The starting design is a 124-residue nanobody that finds no well-defined placement on its target, the thiamine S protein of Methanoplanus. Nothing here was tested at the bench; all structures and binding effects are computed.

Target: MRCKFTLTKENITKEAEFEEGTPLSDLLFNCGIIPDTVIIELNGRIIPEDEPAEEADYDVVTTASRG

Starting nanobody: QVQLQESGGGLVQAGDSLRLSCAASGRTDSILIMGWFRQAPGKEREFVAGIEVSDDSAHYADFVKGRFTISRDNVKNTVYLQMNSLKPEDTAVYYCAASTVTIYGGKPHYSLYWGQGTQVTVSS

The predicted pose of the binder on its target:
Amino acid sequence: MRCKFTLTKENITKEAEFEEGTPLSDLLFNCGIIPDTVIIELNGRIIPEDEPAEEADYDVVTTASRG
Amino acid sequence: QVQLQESGGGLVQAGDSLRLSCAASGRTDSILIMGWFRQAPGKEREFVAGIEVSDDSAHYADFVKGRFTISRDNVKNTVYLQMNSLKPEDTAVYYCAASTVTIYGGKPHYSLYWGQGTQVTVSS
């Protein structure tokens, strides 16, 4: 299975390959993205990083580490 | 071509501390981030903590922030997870992970490596 992560602030797209049931946090980490530093969006919804990934184009929004 | 070897797991009581280690070997100069995941019986694997090799910036899942500390020994390519104030809910197999990048043909190639896991059991 394949999906894309688009880092919307950086305008960078990364591709990931995975087996069914793989959590989004694993795929983010594989792409060099620490999971707790981002918000994952799909079709206008925020997707928890512990959910299984789907074949989709996710938007990934980097959050500031300090408010 | 990175190998990860965890150590330091064990059986402890609630309130105890434990320190996990993960030694990386092989092509360690390609590592971007290292971190820890955990998997409890019957649950999905979840992110615990991660560290960026470039500047040692540390990041934590919300549920462990304040109790666990990730650090790195840049000479030995080893990461540590110091776990304080352990709770029975922390019982899991803890996996070390590393993400690497290699550039060839002008393009980045990412890979994810896992250790074998080390059991942490916290009794009440």
């Amino acid at each position: 299975m394949r999906c894309k992560f688009t880092l919307t602030k950086e305008n960078i797209t990364k591709e990931a390959e995975f087996e069914e049931g793989t959590p989004l946090s694993d795929l983010l980490f594989n792409c060099g993205i620490i999971p707790d530093t981002v918000i994952i969006e799909l079709n206008g919804r925020i997707i928890p990083e512990d959910e299984p990934a789907e074949e989709a184009d996710y938007d990934v929004v980097t959050t500031a580490s300090r408010g | 071509q990175v190998q990860l070897q965890e150590s330091g797991g064990g059986l402890v009581q609630a309130g105890d501390s434990l320190r996990l280690s993960c030694a990386a070997s092989g092509r360690t100069d390609s590592i971007l981030i290292m971190g820890w995941f955990r998997q409890a019986p019957g649950k999905e694997r979840e992110f615990v903590a991660g560290i960026e090799v470039s500047d040692d910036s540390a990041h934590y899942a919300d549920f462990v922030k304040g109790r666990f500390t990730i650090s790195r020994d840049n000479v030995k390519n080893t990461v540590y997870l110091q776990m304080n104030s352990l709770k029975p809910e922390d019982t899991a197999v803890y996996y070390c992970a590393a993400s690497t990048v290699t550039i060839y043909g002008g393009k980045p190639h990412y890979s994810l490596y896992w250790g074998q896991g080390t059991q942490v059991t916290v009794s009440s």

Numbering is sequential along each chain, not by an antibody scheme. Mutations are always in the nanobody, and each mutant is built on and compared with the incumbent, the best design so far.

## Mutant 1

Gly50 to Leu in CDR2 is paired with Ser99 to Asp in CDR3; neither old residue has assignable contacts. Placed in the starting design, the pair is predicted to shift binding unfavorably. The mutant also lacks a reliable placement, so contacts offer no explanation.

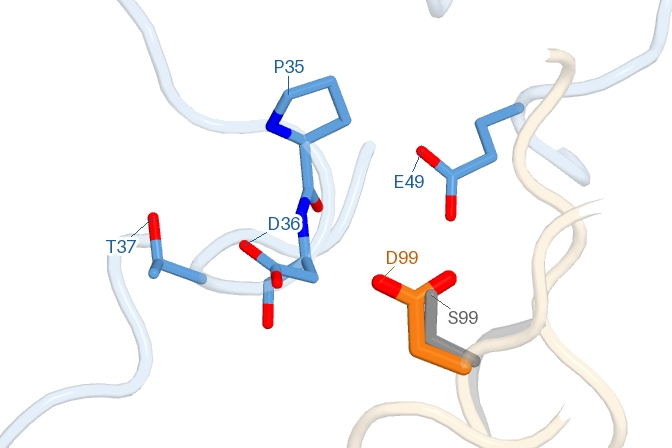
Ser99 to Asp near target Pro35, Asp36, Thr37 and Glu49, with the old binder superposed on the new pose (old side chain gray, new orange, target blue). In every panel, a dashed line is a polar contact in that particular model; a bond that most other predictions lack is treated as absent in the text.

## Mutant 2

Leu112 to Pro changes a CDR3 residue with no established partner. Relative to the incumbent, it makes the predicted interaction much stronger. A defined complex emerges, with Pro112 against Asn30 in a target helix. Proline restricts the backbone and may hold CDR3 in a suitable shape. This mutant becomes the incumbent.

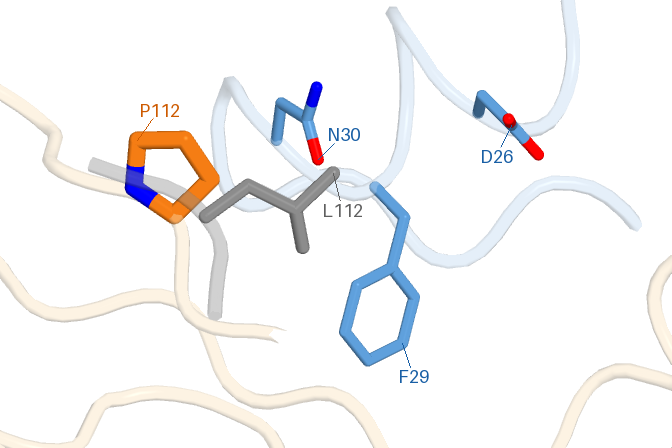
Leu112 to Pro, with target Asp26, Phe29 and Asn30.

## Mutant 3

Ala98 to Pro and Ser111 to Asp alter CDR3 residues that graze target Phe29 and Asn30, respectively. Carrying both, the modelled complex appears far less stable, and its placement becomes uncertain. Proline may distort the base of the loop, or the added charge may be poorly accommodated.

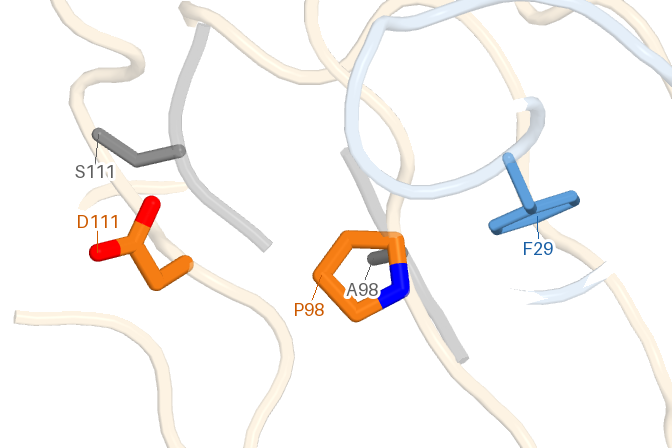
Ala98 to Pro and Ser111 to Asp on the incumbent's pose, with target Phe29.

## Mutant 4

His59 to Ile changes a CDR2 residue resting on target Ile34 and Thr37, while Ser99 to Tyr removes a serine hydrogen-bonded to the target backbone at Phe29, Asn30 and Gly32. In this variant, predicted binding is much weaker. No dependable pose remains. Tyrosine may be too bulky so near the backbone, though losing histidine could matter as much.

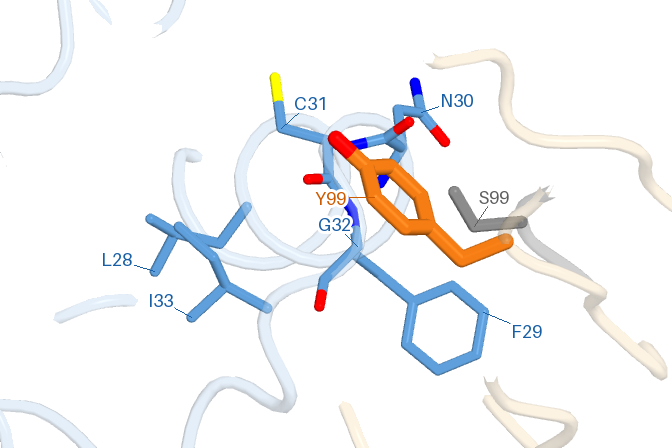
Ser99 to Tyr on the incumbent's pose, with target Leu28 through Ile33.

## Mutant 5

Gly35 to Ala enlarges a CDR1 residue that brushes target Phe29, and Ser99 to Asn replaces the backbone-bonding serine. Together they shift predicted binding unfavorably. Ala35 packs on Phe29, and Asn99 still bonds to the Phe29 and Asn30 backbone. Despite added packing elsewhere, the nanobody loses Tyr110's hydrogen bond to target Lys14 and two CDR1 contacts, suggesting that the larger residues nudge it out of position.

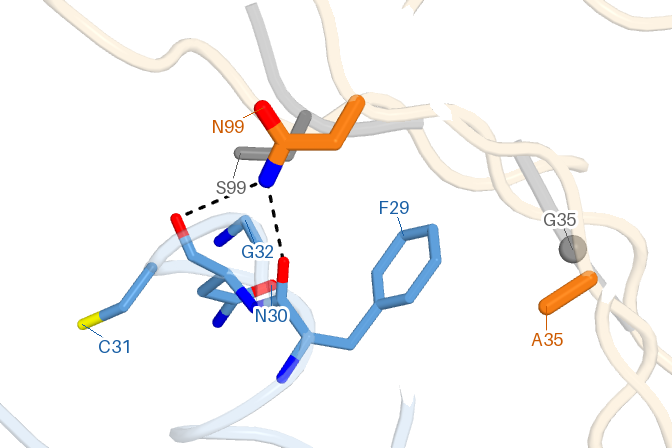
Gly35 to Ala and Ser99 to Asn, with target Phe29 through Gly32.

## Mutant 6

Ser99 to Val accompanies Tyr110 to Asp in CDR3. The serine bonds to the target backbone; the tyrosine hydrogen-bonds to target Lys14 and lies against Lys14, Cys31 and Gly32. Relative to the incumbent, the pair strengthens the computed interaction. Val99 packs on Phe29, Asn30 and Gly32, while Asp110 keeps the Cys31 contact and forms a salt bridge with Lys14. Charge pairing and compact nonpolar packing plausibly outweigh the lost hydrogen bonds and some CDR1 contact. Both mutations are kept.

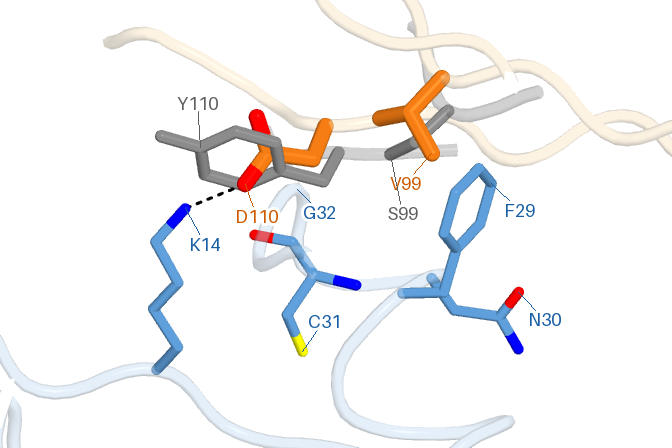
Ser99 to Val and Tyr110 to Asp, with target Lys14 and Phe29 through Gly32.

## Mutant 7

Ile31 to Thr and Leu32 to Ser alter CDR1, where only the leucine reaches the target, lightly, at Gly32. Carrying them, the complex is predicted to be more stable. Neither new residue makes a lasting contact, so the interface does not explain the gain; polar side chains may simply suit these positions. Both join the incumbent.

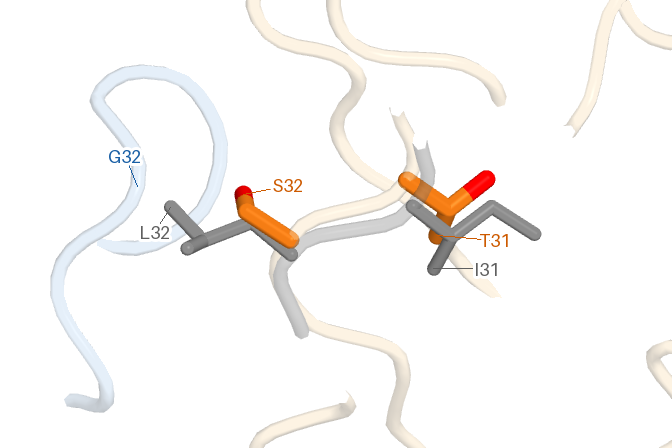
Ile31 to Thr and Leu32 to Ser, with target Gly32.

## Mutant 8

Ile51 to Asp changes a CDR2 residue that skims target Ile34, and Pro112 to Met removes the proline lying on target Asn30. In this variant, expected binding is far weaker. The placement is no longer reliable. Methionine may release the CDR3 constraint, but aspartate at the usually inward-facing position 51 could also be responsible.

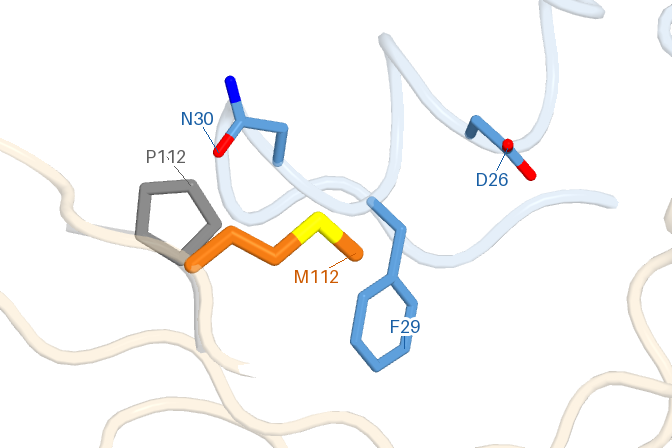
Pro112 to Met, with target Asp26, Phe29 and Asn30.

## Mutant 9

Val99 to Ser and Asp110 to Tyr revert the residues that pack around target Phe29 and pair with target Lys14, respectively. Placed in the incumbent, they shift modelled binding unfavorably. Ser99 bonds to the Asn30 and Gly32 backbone, and Tyr110 packs on Lys14, Cys31 and Gly32. These contacts apparently cannot replace the salt bridge and valine packing.

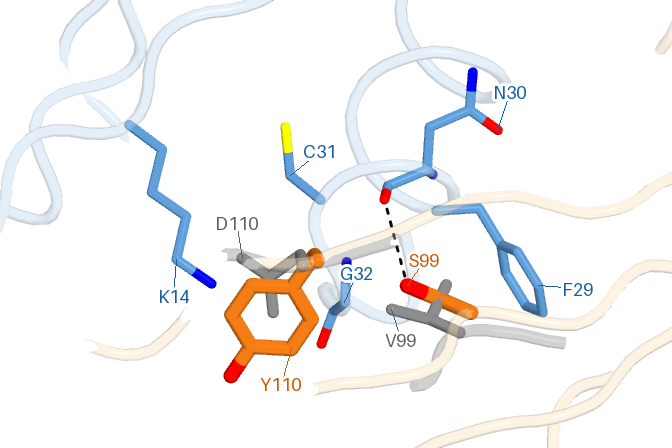
Val99 to Ser and Asp110 to Tyr, with target Lys14 and Phe29 through Gly32.

## Mutant 10

Ile51 to Asp is combined with Ala58 to Pro in CDR2; the isoleucine grazes target Ile34, and the alanine has no steady partner. Relative to the incumbent, the predicted interaction is much weaker. Contacts at both positions are unchanged, but CDR3 rearranges. Val101, Thr102 and Ile103 reach target Cys31, Lys14 and Leu7, respectively, while Asp110 loses its salt bridge. A buried charge or a backbone kink may disturb the fold.

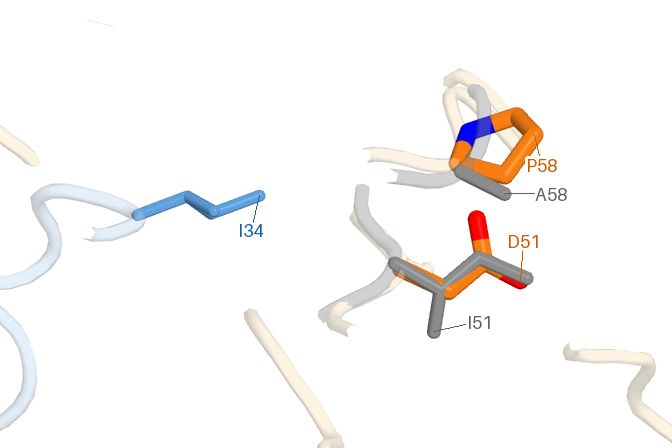
Ile51 to Asp and Ala58 to Pro, with target Ile34.

## Mutant 11

Val99 to Asn alone replaces the side chain nestled against target Phe29, Asn30 and Gly32. Carrying it, the computed complex appears far less stable. Asn99 keeps the latter two contacts but leaves Phe29, and framework Trp114 loses its hydrogen bond to Asn30. Making no backbone hydrogen bonds here, the amide probably pays for burial without compensation.

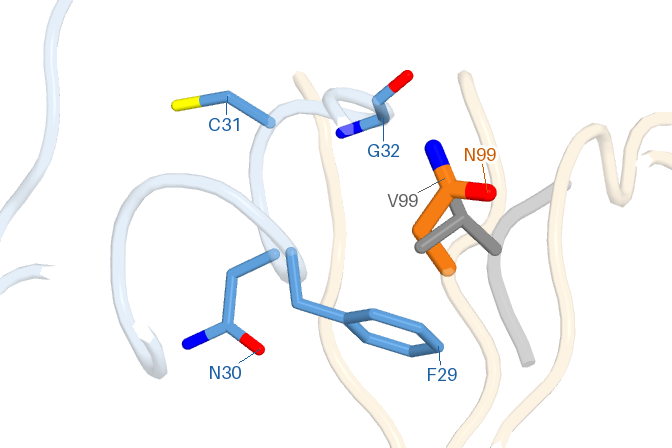
Val99 to Asn, with target Phe29 through Gly32.

## Mutant 12

Ile33 to Glu changes a CDR1 residue that packs on target Phe29, Gly32 and Ile34, and Ile51 to Phe enlarges one at the edge of Ile34. In this variant, binding is predicted to be much weaker. The pose becomes indeterminate. Glutamate likely suits this nonpolar patch poorly, and phenylalanine may crowd the nanobody's interior.

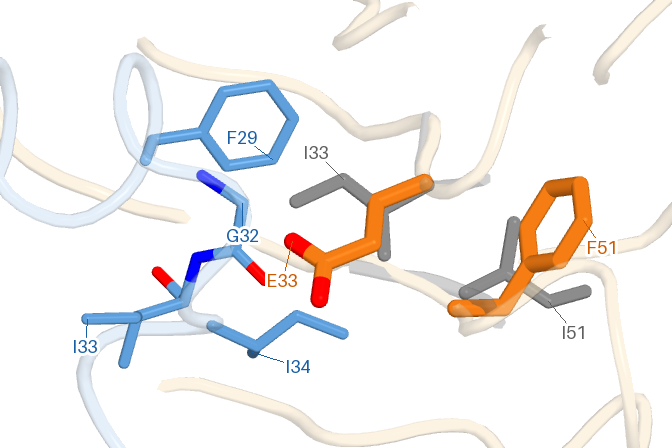
Ile33 to Glu and Ile51 to Phe on the incumbent's pose, with target Phe29 and Gly32 through Ile34.

## Mutant 13

Ser32 to Glu charges a position without steady contacts, and Ile33 to Leu reshapes the side chain on target Phe29, Gly32 and Ile34. Introduced together, they shift expected binding unfavorably. Leu33 keeps all three partners and Glu32 finds none; Glu52 gains contact with target Ile34, while Val99 leaves Gly32. Altered branching may loosen the fit, although the charge is not excluded.

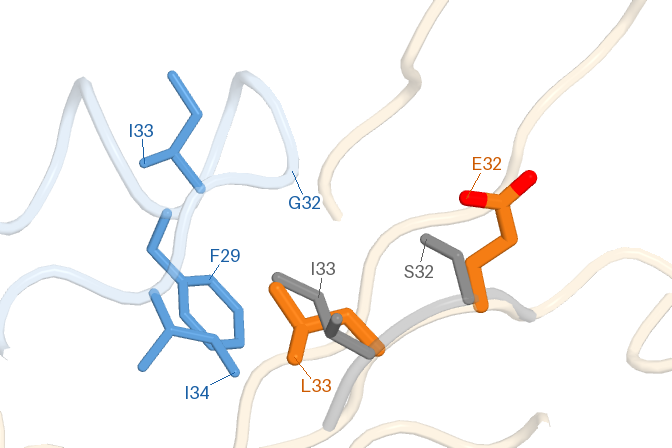
Ser32 to Glu and Ile33 to Leu, with target Phe29 and Gly32 through Ile34.

## Mutant 14

Ile33 to Ser and Ile51 to Val shrink two neighbors of target Ile34, the first also touching Phe29 and Gly32. Relative to the incumbent, they make the modelled interaction far weaker. Ser33 retains only Ile34, and Val51 still just grazes it. Lost nonpolar packing at position 33 is a likely cause, though not an isolated one.

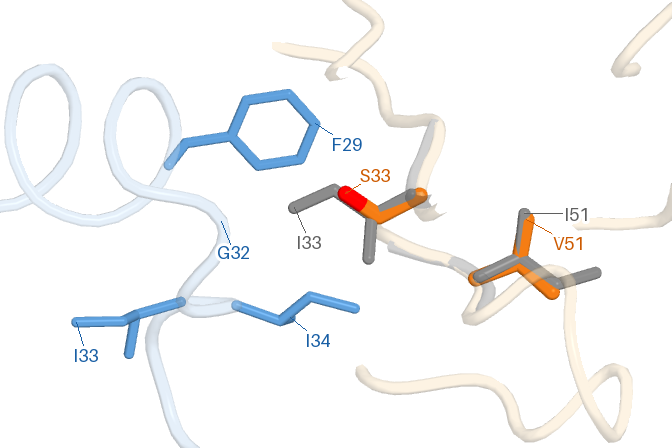
Ile33 to Ser and Ile51 to Val, with target Phe29 and Gly32 through Ile34.

## Mutant 15

Asp110 to Tyr alone removes the residue that pairs with target Lys14 and touches Cys31. Carrying it, the predicted complex appears less stable. Tyr110 packs on Lys14, Cys31 and Gly32, while Val99 loses Gly32. This isolates the benefit of aspartate, probably because its charge serves the lysine better than aromatic bulk does.

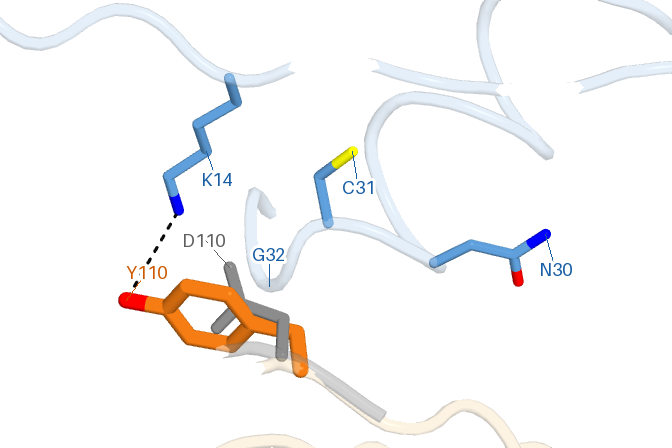
Asp110 to Tyr, with target Lys14 and Asn30 through Gly32.

## Mutant 16

Ile33 to Thr makes the residue on target Phe29, Gly32 and Ile34 more polar, and Gly35 to Trp adds a large ring where glycine just reached Phe29. In this variant, computed binding is much weaker. No clear placement survives. Tryptophan may block the space for Phe29, and threonine may weaken the neighboring packing.

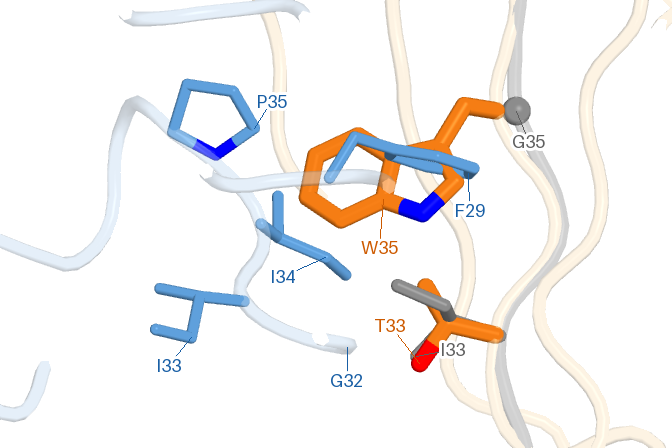
Ile33 to Thr and Gly35 to Trp on the incumbent's pose, with target Phe29 and Gly32 through Pro35.

## The resulting design

The best design is mutant 7, which carries Ile31 to Thr, Leu32 to Ser, Ser99 to Val, Tyr110 to Asp and Leu112 to Pro. Its interface is confidently modelled, and its predicted binding far exceeds that of the start.

Final nanobody: QVQLQESGGGLVQAGDSLRLSCAASGRTDSTSIMGWFRQAPGKEREFVAGIEVSDDSAHYADFVKGRFTISRDNVKNTVYLQMNSLKPEDTAVYYCAAVTVTIYGGKPHDSPYWGQGTQVTVSS

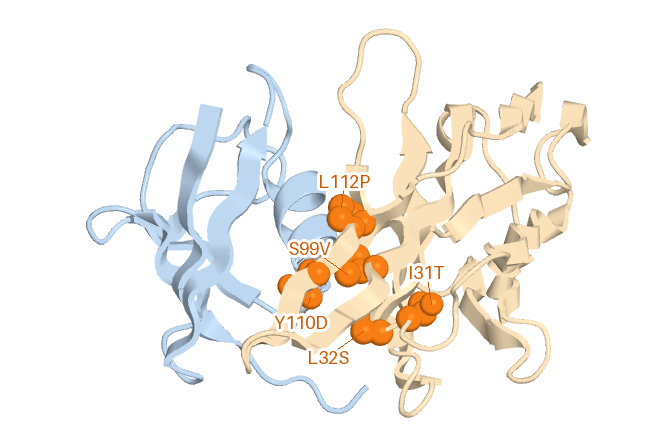
The final complex, with the target pale blue, the nanobody pale orange and the mutated side chains as orange spheres.

The predictions favor close nonpolar packing around the target's helical Phe29 and the following loop at Gly32 and Ile34. Nanobody Ile33, Phe37, Ala97 and Val99 surround Phe29, while Ile33, Phe47 and His59 cover Ile34. At the margins, they favor an acidic residue at 110 opposite target Lys14, and proline at 112 against target Asn30. Framework Arg45 forms a salt bridge with target Asp26, and Trp114 hydrogen-bonds to Asn30, though neither was varied. Small polar residues suit nanobody positions 31 and 32.

The predictions disfavor asparagine in place of Val99 and tyrosine in place of Asp110. On the weaker evidence of paired mutations, they also argue against enlarging Gly35, replacing Ile33 or Ile51, and putting bulk or charge at position 99.